# Mutating a minibinder against a WXG100 protein

The starting design was a 91-residue minibinder with four helices, set against a WXG100 family type VII secretion target from Micromonosporaceae.

Starting design: SGKFEEMLKFPKEDIKEAKEILEKLLKENPDDPEIQEEVEEALIVLDSLQFARENIKNILPVEKADNLDGIIEMLKKFAEFLKEWEERRKQ

Target sequence: MIELNVEPELLEKASRMCDDLRDDLRRGVSDVGDETRAAVAGLPGWQTRAALEQLRWSWSDDLAGLDRYLSQVGDALQGCAMDYRYSDEASAARFDIPER

A model of the two together, with the target as the first chain:
Amino acid sequence: MIELNVEPELLEKASRMCDDLRDDLRRGVSDVGDETRAAVAGLPGWQTRAALEQLRWSWSDDLAGLDRYLSQVGDALQGCAMDYRYSDEASAARFDIPER
Amino acid sequence: SGKFEEMLKFPKEDIKEAKEILEKLLKENPDDPEIQEEVEEALIVLDSLQFARENIKNILPVEKADNLDGIIEMLKKFAEFLKEWEERRKQ
């Protein structure tokens, strides 16, 4: 659970770091996928190509798990920032209303 | 946090098995330079993947991911890993 005792701007910055990392990760996965397909196309034998394609799918799934983790972390950070901002705005609005 | 550990179950023998298949292909075709070149290229990809799996396990300790400071430290280590991984792919 991410604690809510930090400034929303820091949470939002960390969320943007997650987004940037996801872009970099997806590029790396795409690059390796392209190189694996090129190497598979150059190898003889359907059993060899099938084994390498299975490996490509397996590691692609593993790396997609990392992408989902970064997305979840980024979403949680953004959600915490929005919750913090909403609570502060609601409190400020109540101070504008005279007590009776 | 326990769910994160389930997402990081990388320790499979699939890279070792793929290397063995490639080495067998070399043994079955010992004098084929095209097969040797393609196997070498495939091994570079497998080495890059092995590097990624080994470093990712070291970047994501569960205990640090449960507060903002730990999350930021993990993200910085991720950035460093991704940069080094890109440099290895370009070799």
């Amino acid at each position: 659970m991410i604690e809510l005792n930090v400034e929303p701007e820091l949470l939002e910055k960390a969320s943007r770091m997650c987004d940037d990392l996801r872009d970099d990760l997806r590029r790396g996965v795409s690059d390796v996928g392209d190189e694996t397909r090129a190497a598979v196309a150059g190898l003889p034998g359907w059993q060899t190509r099938a084994a390498l394609e299975q490996l490509r799918w397996s590691w692609s799934d593993d790396l997609a798990g990392l992408d989902r983790y970064l997305s979840q972390v980024g979403d949680a950070l953004q959600g915490c920032a929005m919750d913090y901002r909403y609570s502060d705005e609601a409190s400020a609005a109540r101070f504008d209303i005279p007590e009776r | 946090s326990g769910k994160f550990e389930e997402m990081l179950k990388f320790p499979k023998e699939d890279i070792k098995e793929a290397k063995e298949i490639l080495e067998k292909l070399l043994k079955e075709n010992p004098d084929d330079p095209e097969i040797q070149e393609e196997v070498e290229e495939a091994l570079i990809v497998l080495d890059s993947l092995q590097f990624a799996r080994e470093n990712i396990k070291n970047i994501l300790p569960v205990e640090k991911a449960d507060n903002l400071d730990g999350i930021i430290e993990m993200l910085k280590k991720f950035a460093e890993f991704l940069k080094e991984w890109e440099e290895r792919r370009k070799q």

Every structure and binding outcome here came from computation rather than experiment.

Binder helix 4 lay along a largely hydrophobic stretch of the target, from L10 and L11 past L21 to V32. Helix 3 met target L55, W59 and L66, helix 2 reached the target's L43–P44 loop, and helix 1 rested against target Y69. All mutations were in the binder, and the starting design served as the first lead.

## 1. W to Y at position 85

Following this mutation, the target was predicted to be bound far worse than by the current lead. In helix 4, W85 had covered target G28, V32 and L63. The candidate could not be placed reliably, so its contacts were unknown. Tryptophan's broad ring may fill the space over a glycine better than tyrosine can.

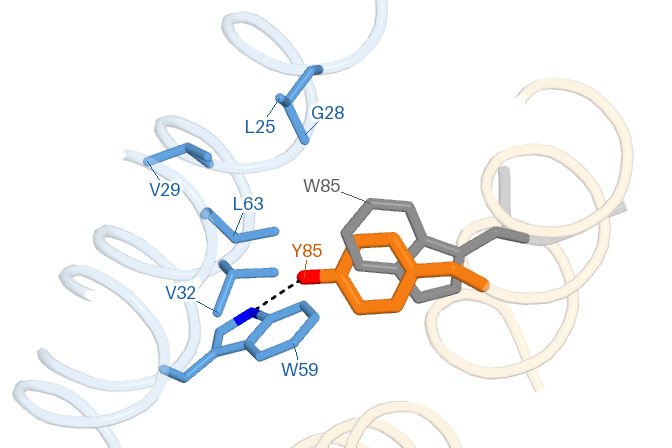
W to Y at position 85, with the old side chain gray, the new one orange, and target residues including G28, V32 and L63 blue. Only one of the repeated predictions is pictured each time, with dashes for its possible hydrogen bonds; a bond that most other predictions lack is treated as absent in the text.

## 2. F to I at position 10

This mutation made for a better predicted binder and became the current lead. Neither residue at this loop position kept a steady target contact. Elsewhere, binder V45 gained target T36, while helix 4 lost contacts with target L70, L63 and V32. The benefit may have been indirect, since the contacts did not explain it.

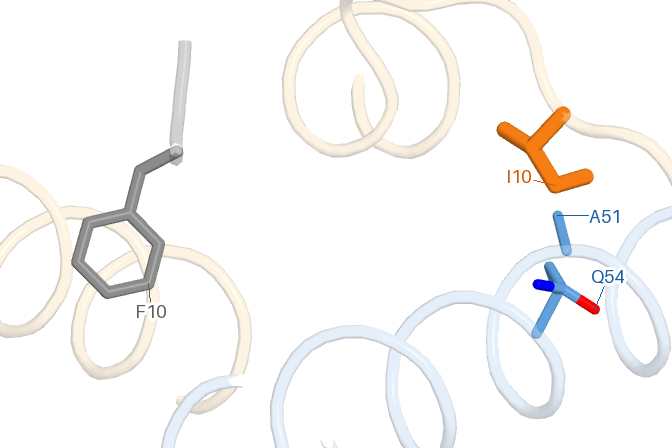
F to I at position 10 near target A51 and Q54, with the old binder laid onto the new pose.

## 3. E to L at position 41

Modelled binding was greatly diminished by this mutation. Neither glutamate nor leucine engaged the target consistently from this helix 3 site. Binder L22 lost target L43 and binder F78 regained target L70, small shifts that left so large a decline unexplained.

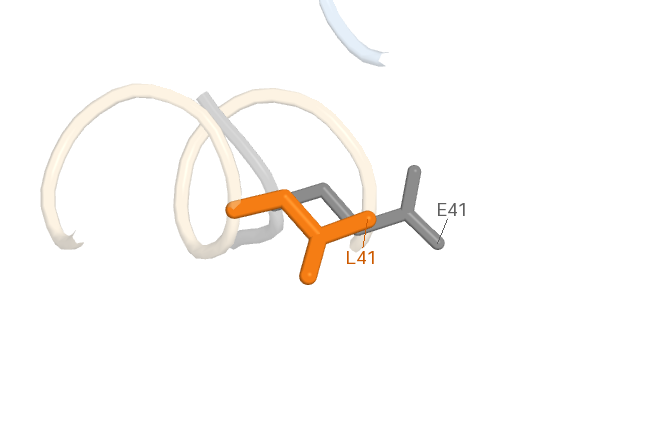
E to L at position 41, with no target residue close enough to be drawn.

## 4. L to Q at position 68

Judged against the current lead, this candidate's predicted hold was looser. L68 in helix 4 had nestled against target L10 and L11. Glutamine kept L11 but exchanged L10 for target L4, and binder L82 lost target D24. A polar amide probably suited this leucine-rich patch less well than a hydrocarbon side chain.

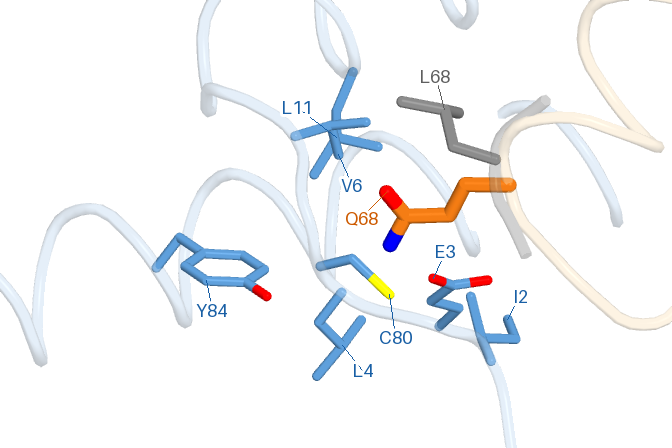
L to Q at position 68, with target residues including L4, V6 and L11.

## 5. L to V at position 46

This mutation made the computed interaction stronger and was carried forward. L46 in helix 3 had only grazed target L52 and L55, whereas valine settled against L55. Binder D14 also gained a hydrogen bond to target S58. The shorter side chain may have let the surfaces fit more closely while keeping the site hydrophobic.

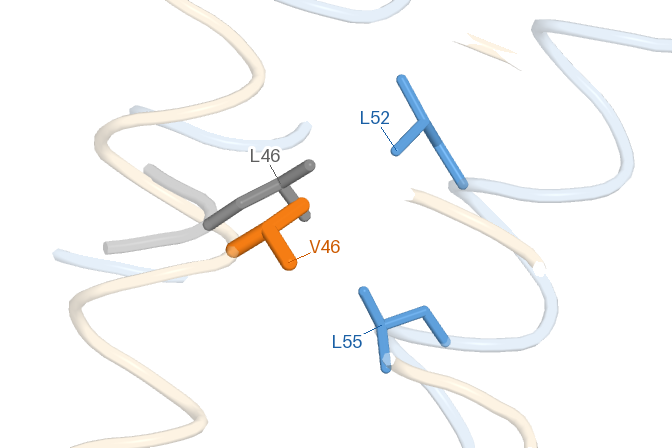
L to V at position 46, with target L52 and L55.

## 6. L to V at position 60

This candidate was expected to bind on par with the current lead, which stayed in place. Shortening L60 in helix 3 removed its contact with target Y69, while binder I71 picked up target L77 and binder W85 picked up target W59. Either the lost contact mattered little or the gains offset it.

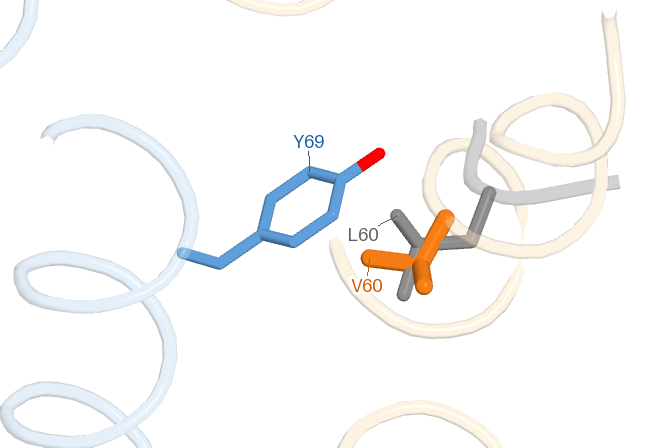
L to V at position 60, with target Y69.

## 7. F to W at position 78

After this mutation, the target was predicted to be bound less well. Both rings reached target L21 and L66 from helix 4, but the surroundings shifted. Binder F4 lost target G65 and binder M74 lost target Y69, while hydrogen bonds formed elsewhere to target S58 and Y69. The bulkier ring may have nudged the binder into a poorer overall fit.

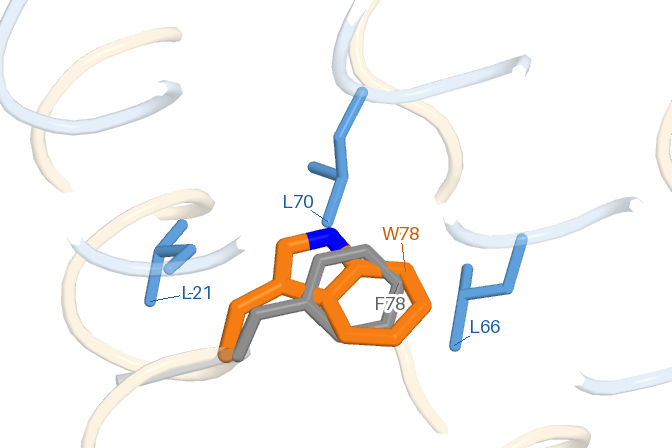
F to W at position 78, with target L21, L66 and L70.

## 8. L to M at position 49

Against the target, this mutation made for a better modelled binder, which became the current lead. L49 in helix 3 had touched target V32, L55 and W59. Methionine kept these, added target T36 and R56, and made a backbone hydrogen bond to W59. Binder L8, I15 and I56 also gained target D62, L55 and L63, respectively. The longer, unbranched side chain probably adapted to this pocket and let neighbouring residues settle in.

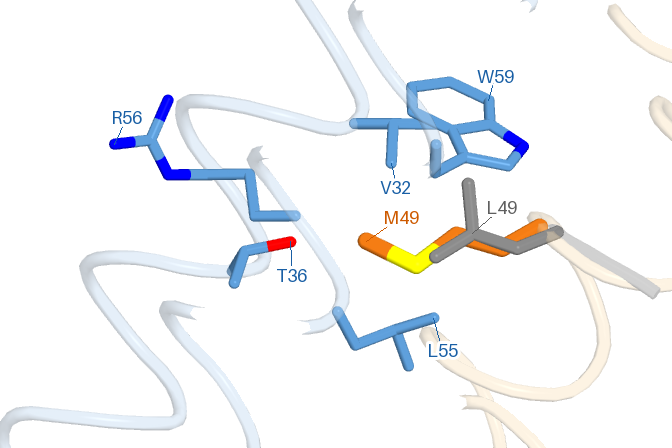
L to M at position 49, with target V32, T36, L55, R56 and W59.

## 9. K to L at position 64

Predicted binding was sharply diminished here. K64 sat in a loop without a lasting target contact, and the candidate gave no trustworthy bound arrangement, so contacts could not account for the result. A hydrophobic residue in place of a charged one might have disturbed the loop between helices 3 and 4.

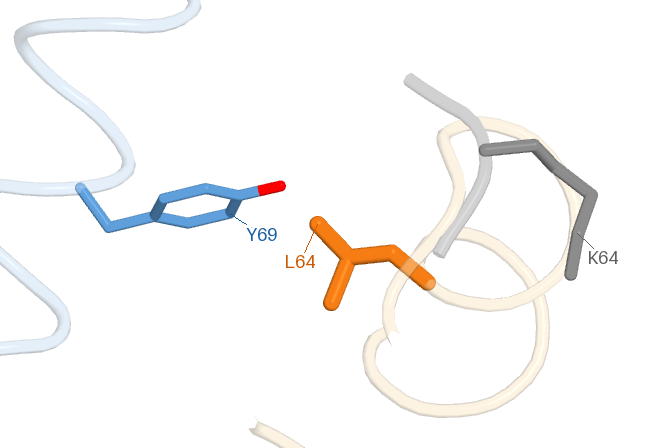
K to L at position 64 near target Y69, with the candidate laid onto the earlier design's pose.

## 10. R to A at position 53

Compared with the current lead, this candidate's computed hold was far looser. From helix 3, R53 had lain against target W59 and formed a salt bridge with target D62. Alanine scarcely reached W59 and could not pair with D62, and binder K12 lost its own bridge to that aspartate. New contacts from binder P11 to target L55 and W59 apparently could not replace arginine's reach and charge.

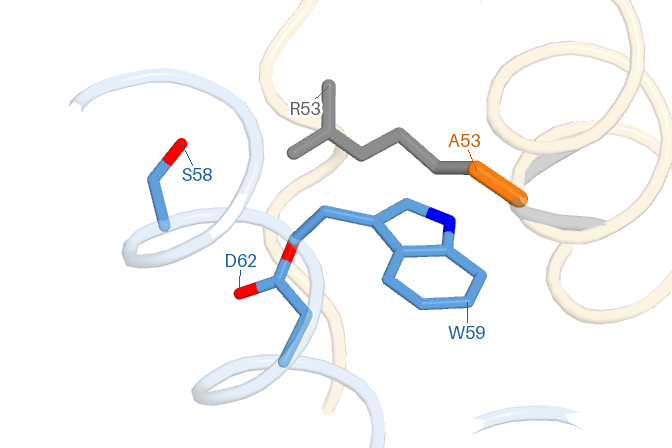
R to A at position 53, with target S58, W59 and D62.

## 11. E to G at position 38

This mutation made the predicted interaction neither stronger nor weaker, and was not kept. E38 in helix 3 had rested on target G42, while glycine only brushed target L43. Binder L22 lost target L43 and binder M49 lost target T36 without evident cost. The glutamate side chain seemed dispensable.

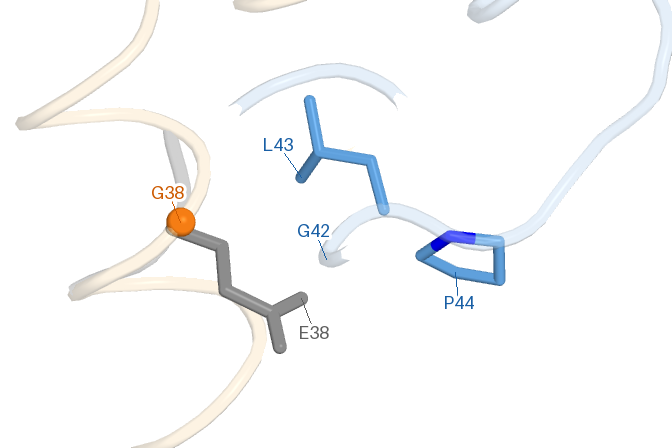
E to G at position 38, with target G42, L43 and P44.

## 12. L to K at position 75

This candidate was expected to show far weaker binding than the current lead. L75 in helix 4 had sat among target A14, M17, C18 and L21, of which lysine retained only M17. Binder I72 and L82 also lost target L10 and L21, respectively. A charge in this nonpolar patch probably unsettled the helix, outweighing contacts gained elsewhere.

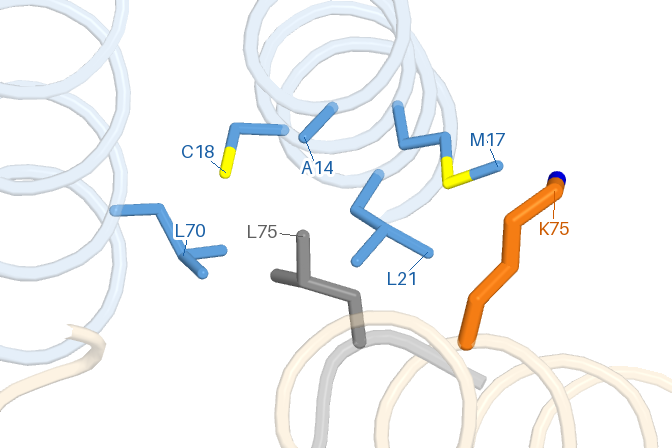
L to K at position 75, with target A14, M17, C18, L21 and L70.

## 13. N to Y at position 29

Following this mutation, the target was predicted to be bound about as well as before, and the current lead stood. The loop residue N29 had no persistent target contact. Tyrosine reached target P44, and binder L25 gained target T48. Aromatic rings often pair well with proline, but this peripheral contact seemed to add little.

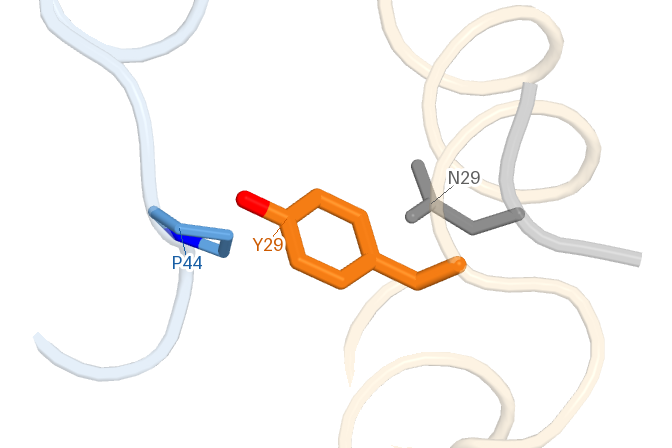
N to Y at position 29, with target P44.

## 14. V to Y at position 39

This mutation made for an essentially unchanged binder in the predictions and was set aside. V39 in helix 3 had only skimmed target L43, and the larger tyrosine found no regular partner on the target. Binder R53 lost its packing against target W59, at no apparent cost.

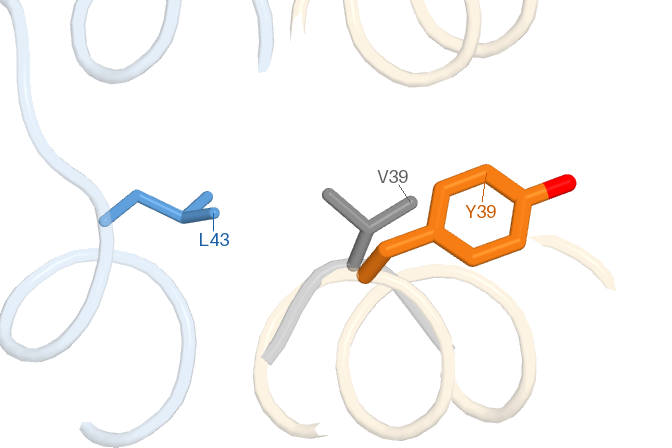
V to Y at position 39, with target L43.

## 15. V to A at position 39

Computed binding was essentially unaffected, so valine stayed. Alanine likewise made only glancing contact with target L43. Binder E38 gained that leucine as binder L22 lost it, and binder V45 and R53 lost target T36 and W59, respectively. With both larger and smaller residues tolerated, position 39 appeared to contribute little.

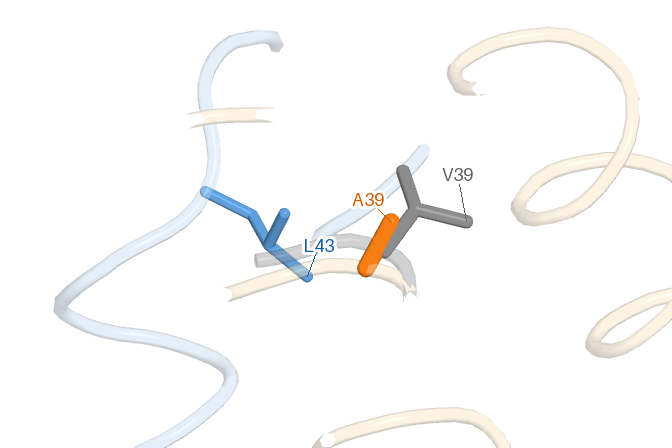
V to A at position 39, with target L43.

## 16. M to Y at position 49

Judged against the current lead, this candidate's modelled hold was looser. Tyrosine touched the same target residues as methionine, but traded the backbone hydrogen bond to target W59 for a hydrogen bond to target T36. The contacts that binder L8, I15 and I56 had gained with methionine disappeared. A rigid ring, like branched leucine, probably fitted less comfortably than a flexible chain.

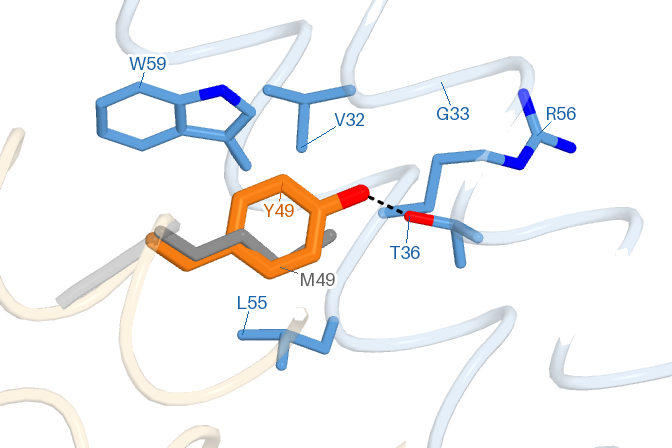
M to Y at position 49, with target residues including V32, T36, L55 and W59.

## 17. E to S at position 38

Relative to the current lead, this mutation left the predicted interaction about as strong, and it was not adopted. Serine formed a hydrogen bond to the backbone of target G42 and touched target L43, while binder L22 gained target L52. Glutamate, glycine and serine fared alike, suggesting that little depended on this side chain.

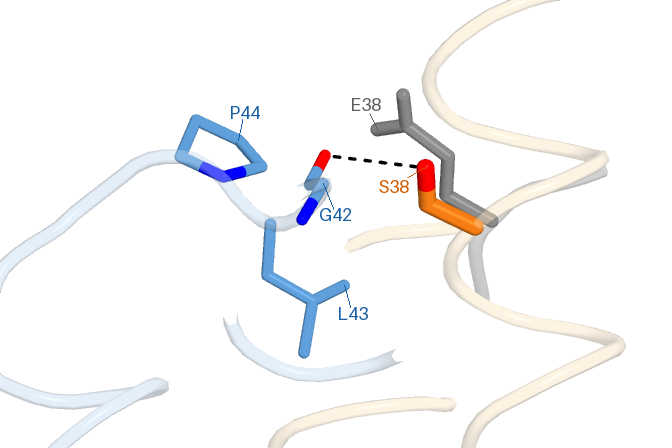
E to S at position 38, with target G42, L43 and P44.

## 18. F to L at position 4

This candidate was expected to bind on par with the current lead, which was retained. From helix 1, leucine met target G65, L66 and Y69 just as phenylalanine had. Hydrophobic bulk seemed sufficient here, even without an aromatic ring.

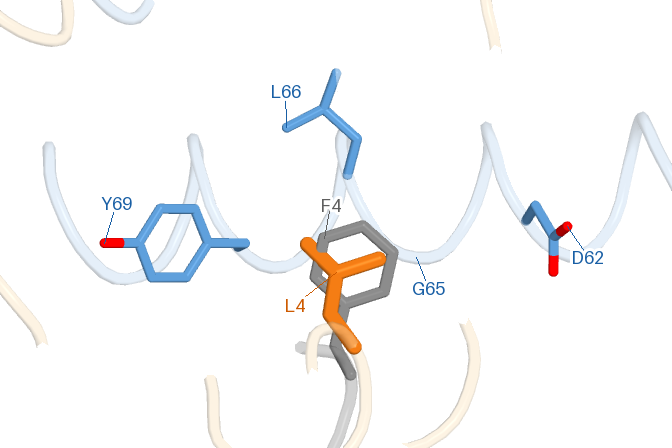
F to L at position 4, with target D62, G65, L66 and Y69.

## The final design

The best design carried F to I at position 10, L to V at position 46 and L to M at position 49. It was predicted to bind far better than the starting design, with a confidently modelled interface.

Final sequence: SGKFEEMLKIPKEDIKEAKEILEKLLKENPDDPEIQEEVEEALIVVDSMQFARENIKNILPVEKADNLDGIIEMLKKFAEFLKEWEERRKQ

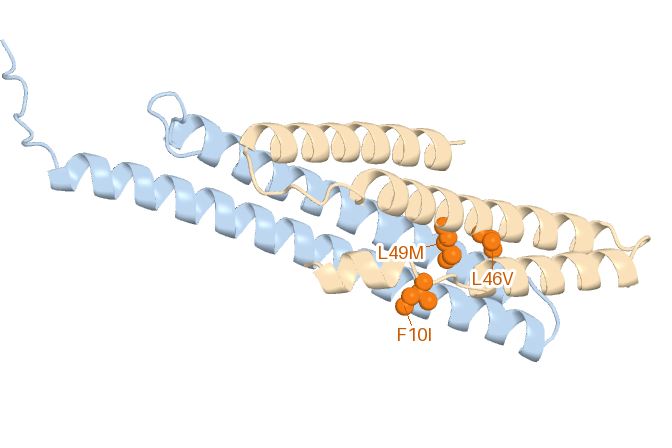
The final complex, with the target pale blue, the binder pale orange and the side chains that differ from the start as orange spheres.

## What this target wants from a binder

The predictions favored an interface carried by binder helices 3 and 4. On helix 3, they preferred flexible methionine at position 49 between target V32, T36, L55 and W59, compact valine at 46 against target L55, and arginine at 53 to pair with target D62. On helix 4, they preferred well-sized hydrophobic residues: leucines at 68 and 75, phenylalanine at 78 against target L21 and L66, and tryptophan at 85 over target G28.

Away from direct contact, the predictions favored isoleucine at binder position 10 and the original charged residues over leucine at 41 and 64, for reasons that remained unclear. Binder positions 4, 29, 38, 39 and 60 tolerated the mutations tried, without predicted gain. At the interface, the changes they counted against were polar or charged residues at 68 and 75, a larger ring at 78, a smaller ring at 85, a rigid aromatic at 49 and the loss of the long, positive side chain at 53.